The target was a Spirochaetales acetyltransferase.

Target sequence: MNRQTIDKLKNPEITFNKLEMADLDLLYKWYHTDFVNQWYDKENPDWTRQQIEEKYIPYVRGEKPLDSYIILCGGVKMGYVQVYLLEDYPEYDELVQAGEGAAGVDLFIGERDYLHKGLGPVIIRELLKNIVFKDDAVTKCIIGPEPKNTAAIKAYGKAGFKYIKTIQVPEEEEPEYIMEIRREEIV

Starting minibinder sequence: MPRDRDNTFDIDERLLAAVKRELGVEGDDYIVNPYLYFRDDTLHIYILIKYRGRWLRRRFYFDVRR

Folding the sequences together gives this model.
Amino acid sequence: MNRQTIDKLKNPEITFNKLEMADLDLLYKWYHTDFVNQWYDKENPDWTRQQIEEKYIPYVRGEKPLDSYIILCGGVKMGYVQVYLLEDYPEYDELVQAGEGAAGVDLFIGERDYLHKGLGPVIIRELLKNIVFKDDAVTKCIIGPEPKNTAAIKAYGKAGFKYIKTIQVPEEEEPEYIMEIRREEIV
Amino acid sequence: MPRDRDNTFDIDERLLAAVKRELGVEGDDYIVNPYLYFRDDTLHIYILIKYRGRWLRRRFYFDVRR
Repeated sequence: MNRQTIDKLKNPEITFNKLEMADLDLLYKWYHTDFVNQWYDKENPDWTRQQIEEKYIPYVRGEKPLDSYIILCGGVKMGYVQVYLLEDYPEYDELVQAGEGAAGVDLFIGERDYLHKGLGPVIIRELLKNIVFKDDAVTKCIIGPEPKNTAAIKAYGKAGFKYIKTIQVPEEEEPEYIMEIRREEIV
Repeated sequence: MPRDRDNTFDIDERLLAAVKRELGVEGDDYIVNPYLYFRDDTLHIYILIKYRGRWLRRRFYFDVRR
């Protein structure tokens, strides 16, 4: 681990940049990284560059009701996160039934040097404070890791999320272990 | 996580005009993202319109029994 990485982990500064066209190369890399594609969007195990473009260019252009960000640690791009309102995704909202004011998030760490360093809870707390709950209409946040992803579940628990239910999204192979945090519960 | 499947369709011009009136959307500077799905013999139509940096929403239900 080089000195730059050590310094960033010792004093983690987490920031978020809106997804840009230049980031698509990095998303393509991450989608072909085993510790990412094991959990994230795994129903297509062989993403082409064209498929990445078809999925993400609309988000870059603001054409879908979902906000995409690159996660940076000390200025280094190391992960991806997306934020949406459940009310804009009615089929998913009907499965979750989180109630009014619910936002949802999905994220991954894409760089191996940043895995298993305790960054998960830090990233999540900064995301909740600076993006999710910055919108006064948002009263709670939902996340749905696979039940087998015990590391992610622990990280979300450390950030204050609590289990509420397990759901099956019909198009997904594995169920989602839905966890929730309310605005008043953030630290 | 929500599926980002493209359930969009070509929205009827009259329906779009009515939704635009209800939501206060004027002119041509908007993005419409209409999608649909079926549940329990009911067609659910969601009309999402991005206007002046905000997503506005209308939902309709149609009984699709013969």

All structures and changes in binding described here were computed predictions, not measurements.

The first step, R57E+Y35W, ranked lower for predicted binding than the starting design, which remained the incumbent. Arg57, on the binder's third strand, had formed salt bridges with target Glu87 and Asp88. Glutamate set a negative charge beside these acids, a likely source of repulsion. On the first strand, Trp35 lay against target Tyr89 and Pro90 but lacked the tyrosine's hydrogen bond to the Asp88 backbone.

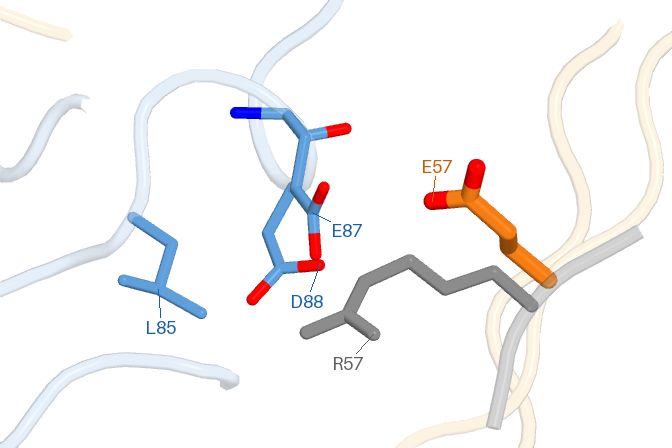
R57E beside target Glu87 and Asp88, with the old side chain gray, the new one orange and target residues blue. Dashes in these pictures mark polar contacts in a single prediction; a bond that most other predictions lack is treated as absent in the text.

D4T+N33G+W55Y pushed predicted binding sharply downward. Binder Asp4 had bonded to target Tyr59 and Lys64, while Trp55, on the third strand, had covered the Glu63–Pro65 loop, which Asn33 only grazed. A lost charge, a smaller ring or a strand loosened by glycine could each have mattered, but the variant had no reliable pose to examine.

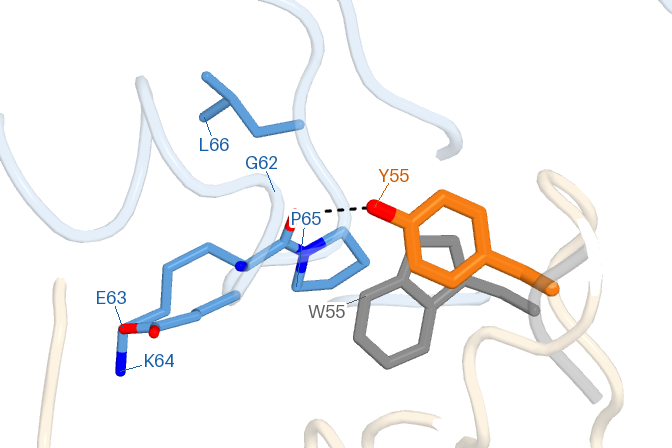
W55Y beside the target loop from Gly62 to Leu66.

With M1V+W55H+R57K, modelled engagement with the target faded greatly. Binder Met1 had rested against target Tyr40, Asp41 and Asp106. All three replacements were smaller, and lysine kept the charge of Arg57 without its broad, hydrogen-bonding guanidinium group. The complex could not be placed with confidence, leaving the cause unresolved.

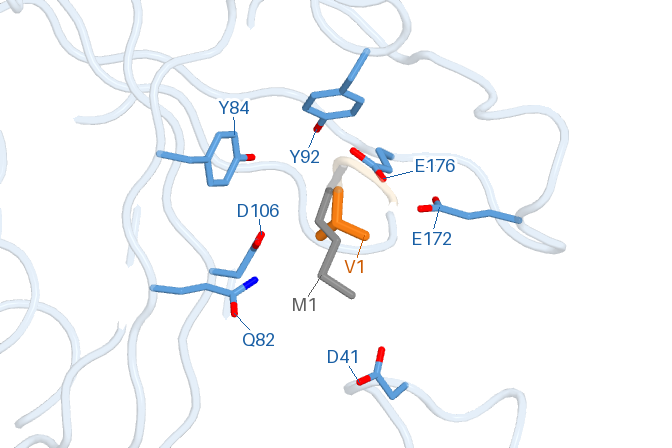
M1V among target Asp41, Tyr92 and Asp106.

Modelled next was Y35N+Y37N+R57Y, which appeared to impair binding severely. The binder's first-strand tyrosines had both leaned on target Pro90, with Tyr37 also meeting Glu91 and hydrogen-bonding to Glu94. No dependable pose emerged, plausibly because asparagine could not supply their flat surfaces and Tyr57 offered the target's acids no countercharge.

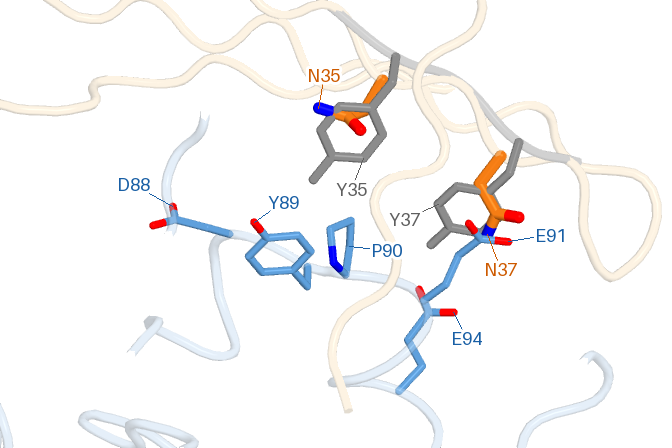
Y37N and Y35N laid onto the earlier design's pose, near target Pro90, Glu91 and Glu94.

Given M1F+I31N, the expected binding was diminished. Binder Phe1 kept contact with target Asp106 but lost Tyr40, Asp41 and the backbone hydrogen bonds to Tyr92 and Glu176, suggesting that the rigid ring fitted less well than methionine. On the first strand, Asn31 gave up isoleucine's contact with target Glu63.

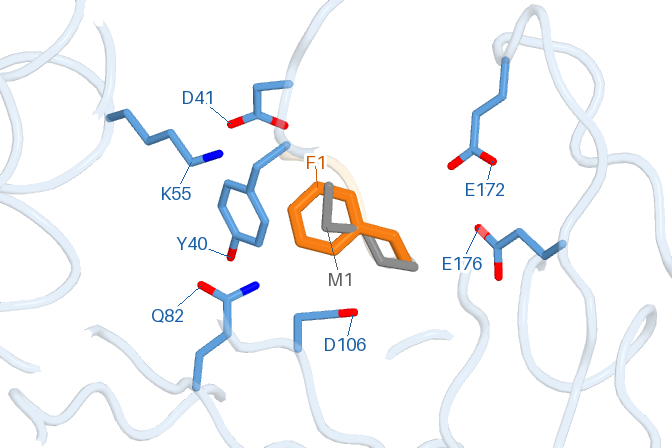
M1F near target Tyr40, Asp41 and Asp106.

The D4K+R5A+Y35F+L48Y variant was predicted to associate less readily than the incumbent. Reversing the charge at binder position 4 removed its bonds to target Tyr59 and Lys64, and Ala5 made no lasting contact. Phe35 stayed on target Pro90 without the hydroxyl's hydrogen bond. Tyr48, on the second strand, gained a bond to the target's Glu87 backbone, evidently too little to compensate.

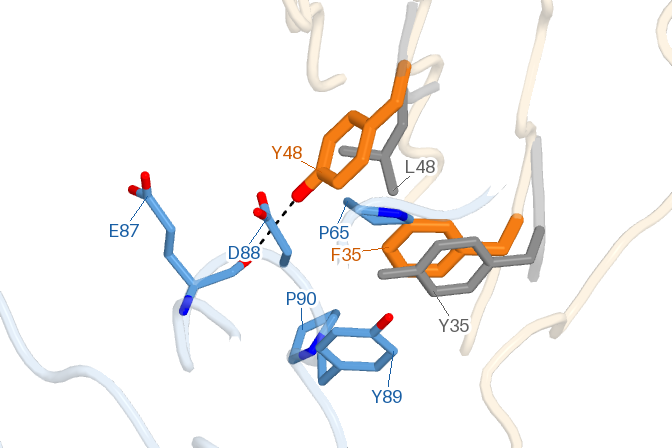
L48Y and Y35F near target Pro65, Glu87, Asp88 and Pro90.

Benchmarked against the incumbent, M1P+L48E ranked lower for predicted binding. Binder Pro1 touched target Asp106 and Glu176 but lacked the backbone hydrogen bonds of Met1. Glu48 met target Pro65 while bringing a like charge close to Asp88, a probable penalty. The salt bridge from binder Asp4 to target Lys64 also disappeared.

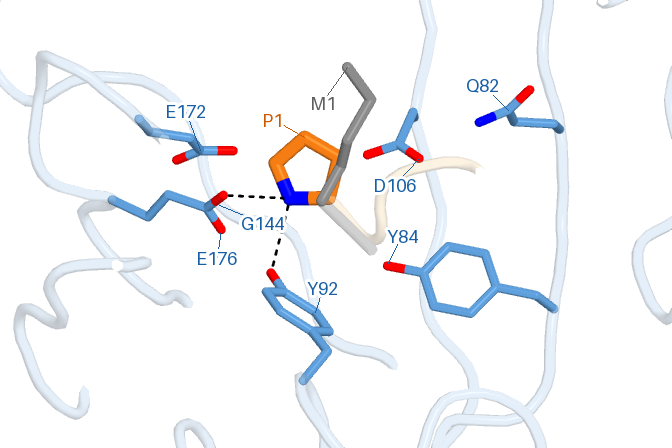
M1P near target Tyr92, Asp106 and Glu176.

N7K+N33Y+Y35F+Y46F moved predicted binding upward, and this variant became the incumbent. Binder Lys7 formed a salt bridge with target Glu91, which asparagine had only brushed, and Tyr33 settled against Lys64 and Pro65. Phe35 and second-strand Phe46 both lay on target Pro90, with Phe46 also reaching Asp88. Added charge pairing and ring contact offered a reasonable explanation, though no single change could be credited.

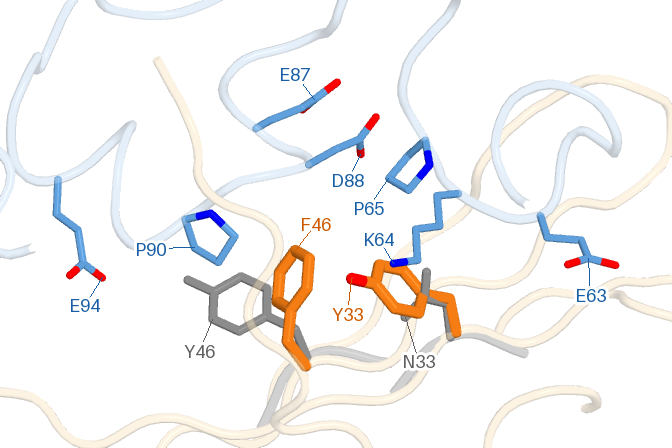
Y46F and N33Y near target Lys64, Pro65, Asp88 and Pro90.

With M1P+R5Q, modelled engagement intensified, and both changes were carried forward. Binder Pro1 retained target Asp106 but lost Tyr40 and the backbone hydrogen bonds, while Gln5 surrendered arginine's salt bridges to Glu91 and Glu171. These losses did not explain the gain. M1P had earlier appeared in a weaker variant, so its showing there may have reflected L48E or the different background.

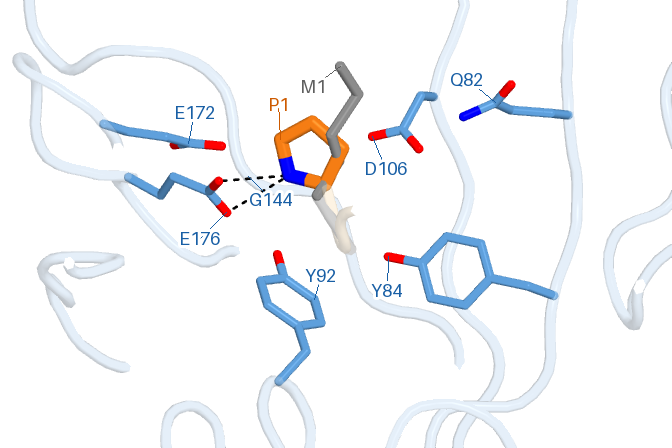
M1P among target Tyr84, Tyr92 and Asp106.

The next step, P2V+R39Y+R59K, appeared in the model to enhance binding and supplied the new incumbent. Binder Val2 kept proline's place against target Tyr84, Tyr89 and Tyr92 and added a backbone hydrogen bond to Asp106. Valine has an amide hydrogen to donate, which proline within a chain lacks. Tyr39, on the first strand, rested on target Glu94, and third-strand Lys59 took over the salt bridge to that residue. Elsewhere, binder Pro1 gained contact with target Tyr40, while Ile31 and Tyr33 drew away from the Glu63–Pro65 loop.

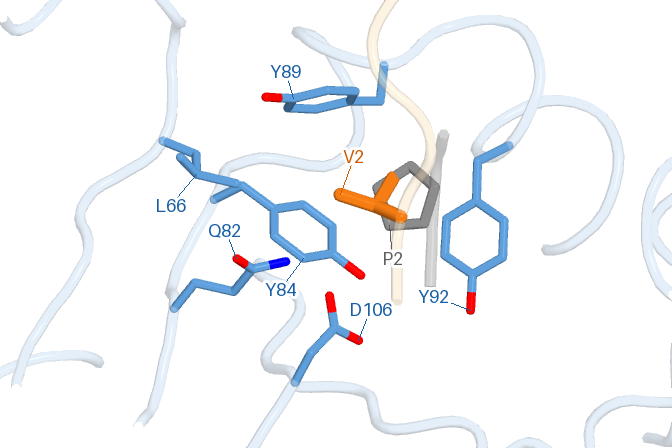
P2V among target Tyr84, Tyr89, Tyr92 and Asp106.

For V2P+F35Y+Y39R, the model expected diminished binding. Binder Pro2 still met the target tyrosines but lost the hydrogen bond to Asp106. Tyr35 bonded to target Glu91, and Arg39 paired with Glu91 and Glu94. These additions did not save the variant, hinting that the fit of the binder's N-terminus mattered more.

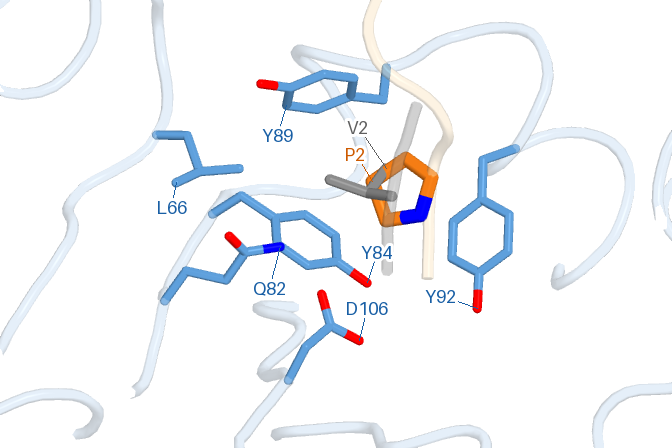
V2P beside target Tyr84, Tyr89 and Asp106.

V2A+K7R+Y33N+F46L was predicted to associate far less readily than the incumbent. Binder Ala2 kept the backbone bond to target Asp106 but no longer reached Tyr92, and Leu46 held Pro90 but not Asp88. Arg7 paired with target Glu91, and Asn33 bonded to the Glu63 backbone. Binder Pro1 shifted from target Tyr40 and Asp106 toward Glu172 and Glu176, and Lys59 lost its salt bridge. New polar bonds apparently could not make up for smaller side chains and a displaced terminus.

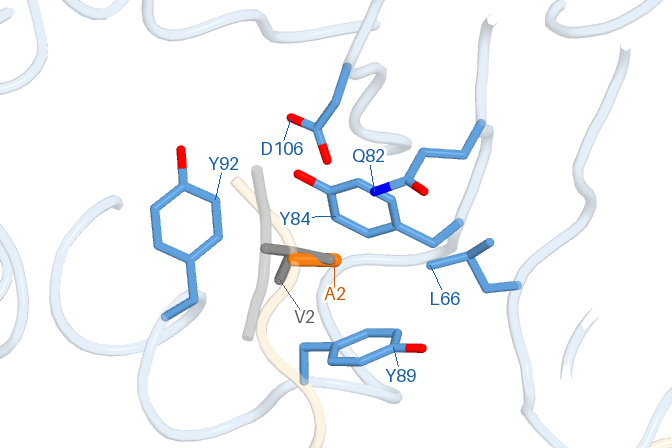
V2A among target Tyr84, Tyr89, Tyr92 and Asp106.

Set against the incumbent, P1G+V2Y+R3M+R57A ranked far lower for predicted binding and gave no trustworthy pose. Glycine removed the binder's ring beside target Tyr40, tyrosine may have crowded the valine's site, and methionine removed a positive charge near target Glu171. Ala57 could not have paired with target Glu87 or Asp88. Any of these might have contributed.

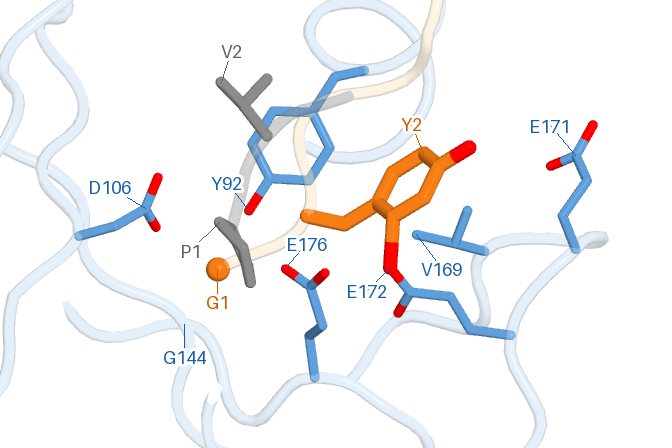
V2Y and P1G near target Tyr92, Asp106 and Glu172.

P1M+V2P, which restored the binder's original first two residues, drove predicted binding steeply downward. Met1 recovered its backbone bonds to target Tyr92 and Glu176, but Pro2 lost the bond to Asp106. Binder Gln5 also lost its hold on the target's Asp88 backbone and Tyr89, although Asp4 regained its salt bridge with Lys64. The terminal residues thus seemed to influence how the rest of the loop sat.

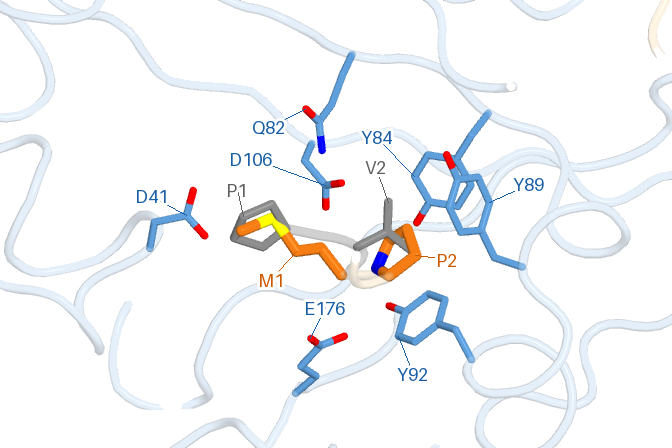
P1M and V2P near target Asp41, Tyr84, Tyr92 and Asp106.

With P1D+Q5I+F46Y+R57L, modelled engagement fell away markedly, and the pose was too uncertain to read. Binder Asp1 would have brought negative charge toward target Asp41 and Asp106, while Leu57 left Glu87 and Asp88 without their partner. Both were plausible liabilities, inseparable from the loss of the binder's polar Gln5 and the hydroxyl added at position 46.

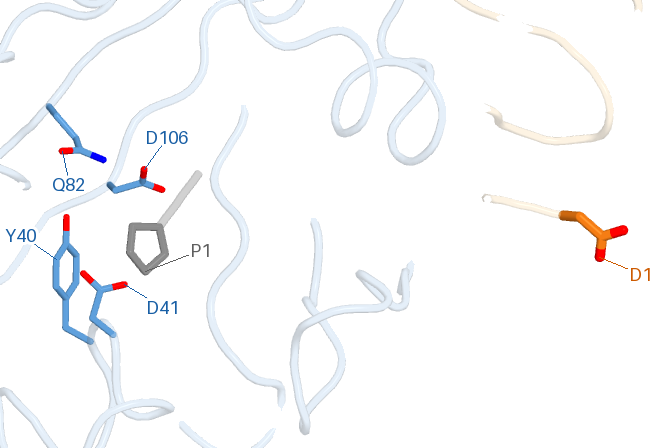
P1D laid onto the earlier design's pose, near target Tyr40, Asp41 and Asp106.

Modelled with Phe35 left in place, V2P+Y39R appeared to impair binding. Binder Arg39 paired with target Glu94, but Pro2 again lacked the bond to Asp106, and Pro1 slipped off Tyr40. F35Y was therefore not needed for the earlier decline, and at least one of Val2 and Tyr39 was helping the incumbent.

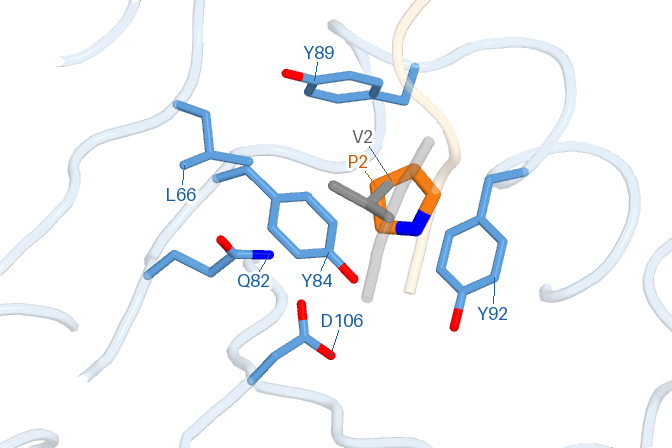
V2P among target Tyr84, Tyr89, Tyr92 and Asp106.

Given V2S+R3K+R57H, the expected binding was greatly diminished. Binder Ser2, small and polar, made no stable contact. Lys3 left the position arginine had held by target Glu171 to meet Leu66 and Tyr89 and pair with Asp106. His57 still touched target Glu87 but formed no salt bridge, as would suit a shorter, mostly neutral side chain.

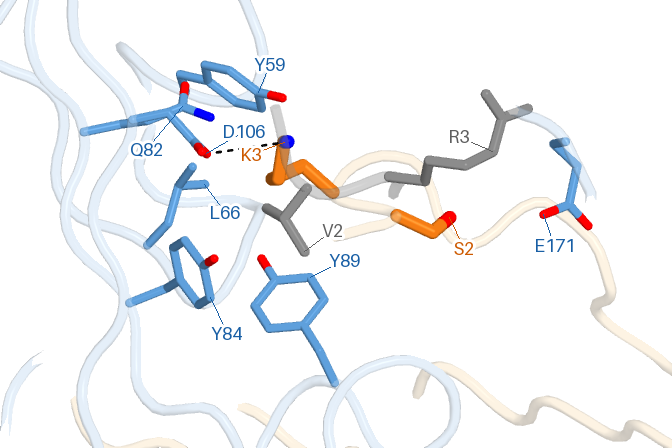
R3K and V2S near target Leu66, Tyr89, Asp106 and Glu171.

The best design overall was the incumbent established by P2V+R39Y+R59K, which also carried N7K+N33Y+Y35F+Y46F and M1P+R5Q. Its predicted binding was far better than that of the start, and its interface was modelled with confidence.

Final sequence: PVRDQDKTFDIDERLLAAVKRELGVEGDDYIVYPFLYFYDDTLHIFILIKYRGRWLRRKFYFDVRR

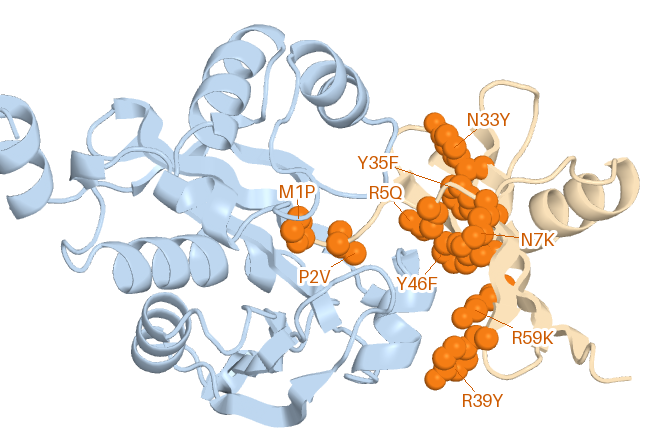
The whole final complex, with the target pale blue, the binder pale orange and side chains that differ from the start as orange spheres.

The predictions favored a binder with a closely fitted N-terminal loop, though every change was tried in combination and individual preferences remained inferences. Pro1 lay against target Tyr40, Asp41 and Asp106. Position 2 was best served by valine, with a compact nonpolar side chain for target Tyr84, Tyr89 and Tyr92 and a backbone free to bond to Asp106. Binder Arg3 met target Glu171, while polar Asp4 and Gln5 bonded to Tyr59 and the Asp88 backbone, respectively.

On the binder's strands, the predictions favored aromatic faces: Trp55 over the target's Glu63–Pro65 loop, Tyr37 and Phe46 on Pro90, and Tyr39 on Glu94. Binder Leu48 and Lys50 added contacts with target Pro65 and the Gly62 backbone. Positive charge suited the target's acids, with Arg57 facing Glu87 and Asp88 and Lys59 facing Glu94. Every variant that replaced Arg57, Trp55 or Val2 fared worse. The predictions also argued against acidic side chains near target Asp88 or Asp106, against shrinking the contacting rings, and against trading a well-seated terminus for extra salt bridges.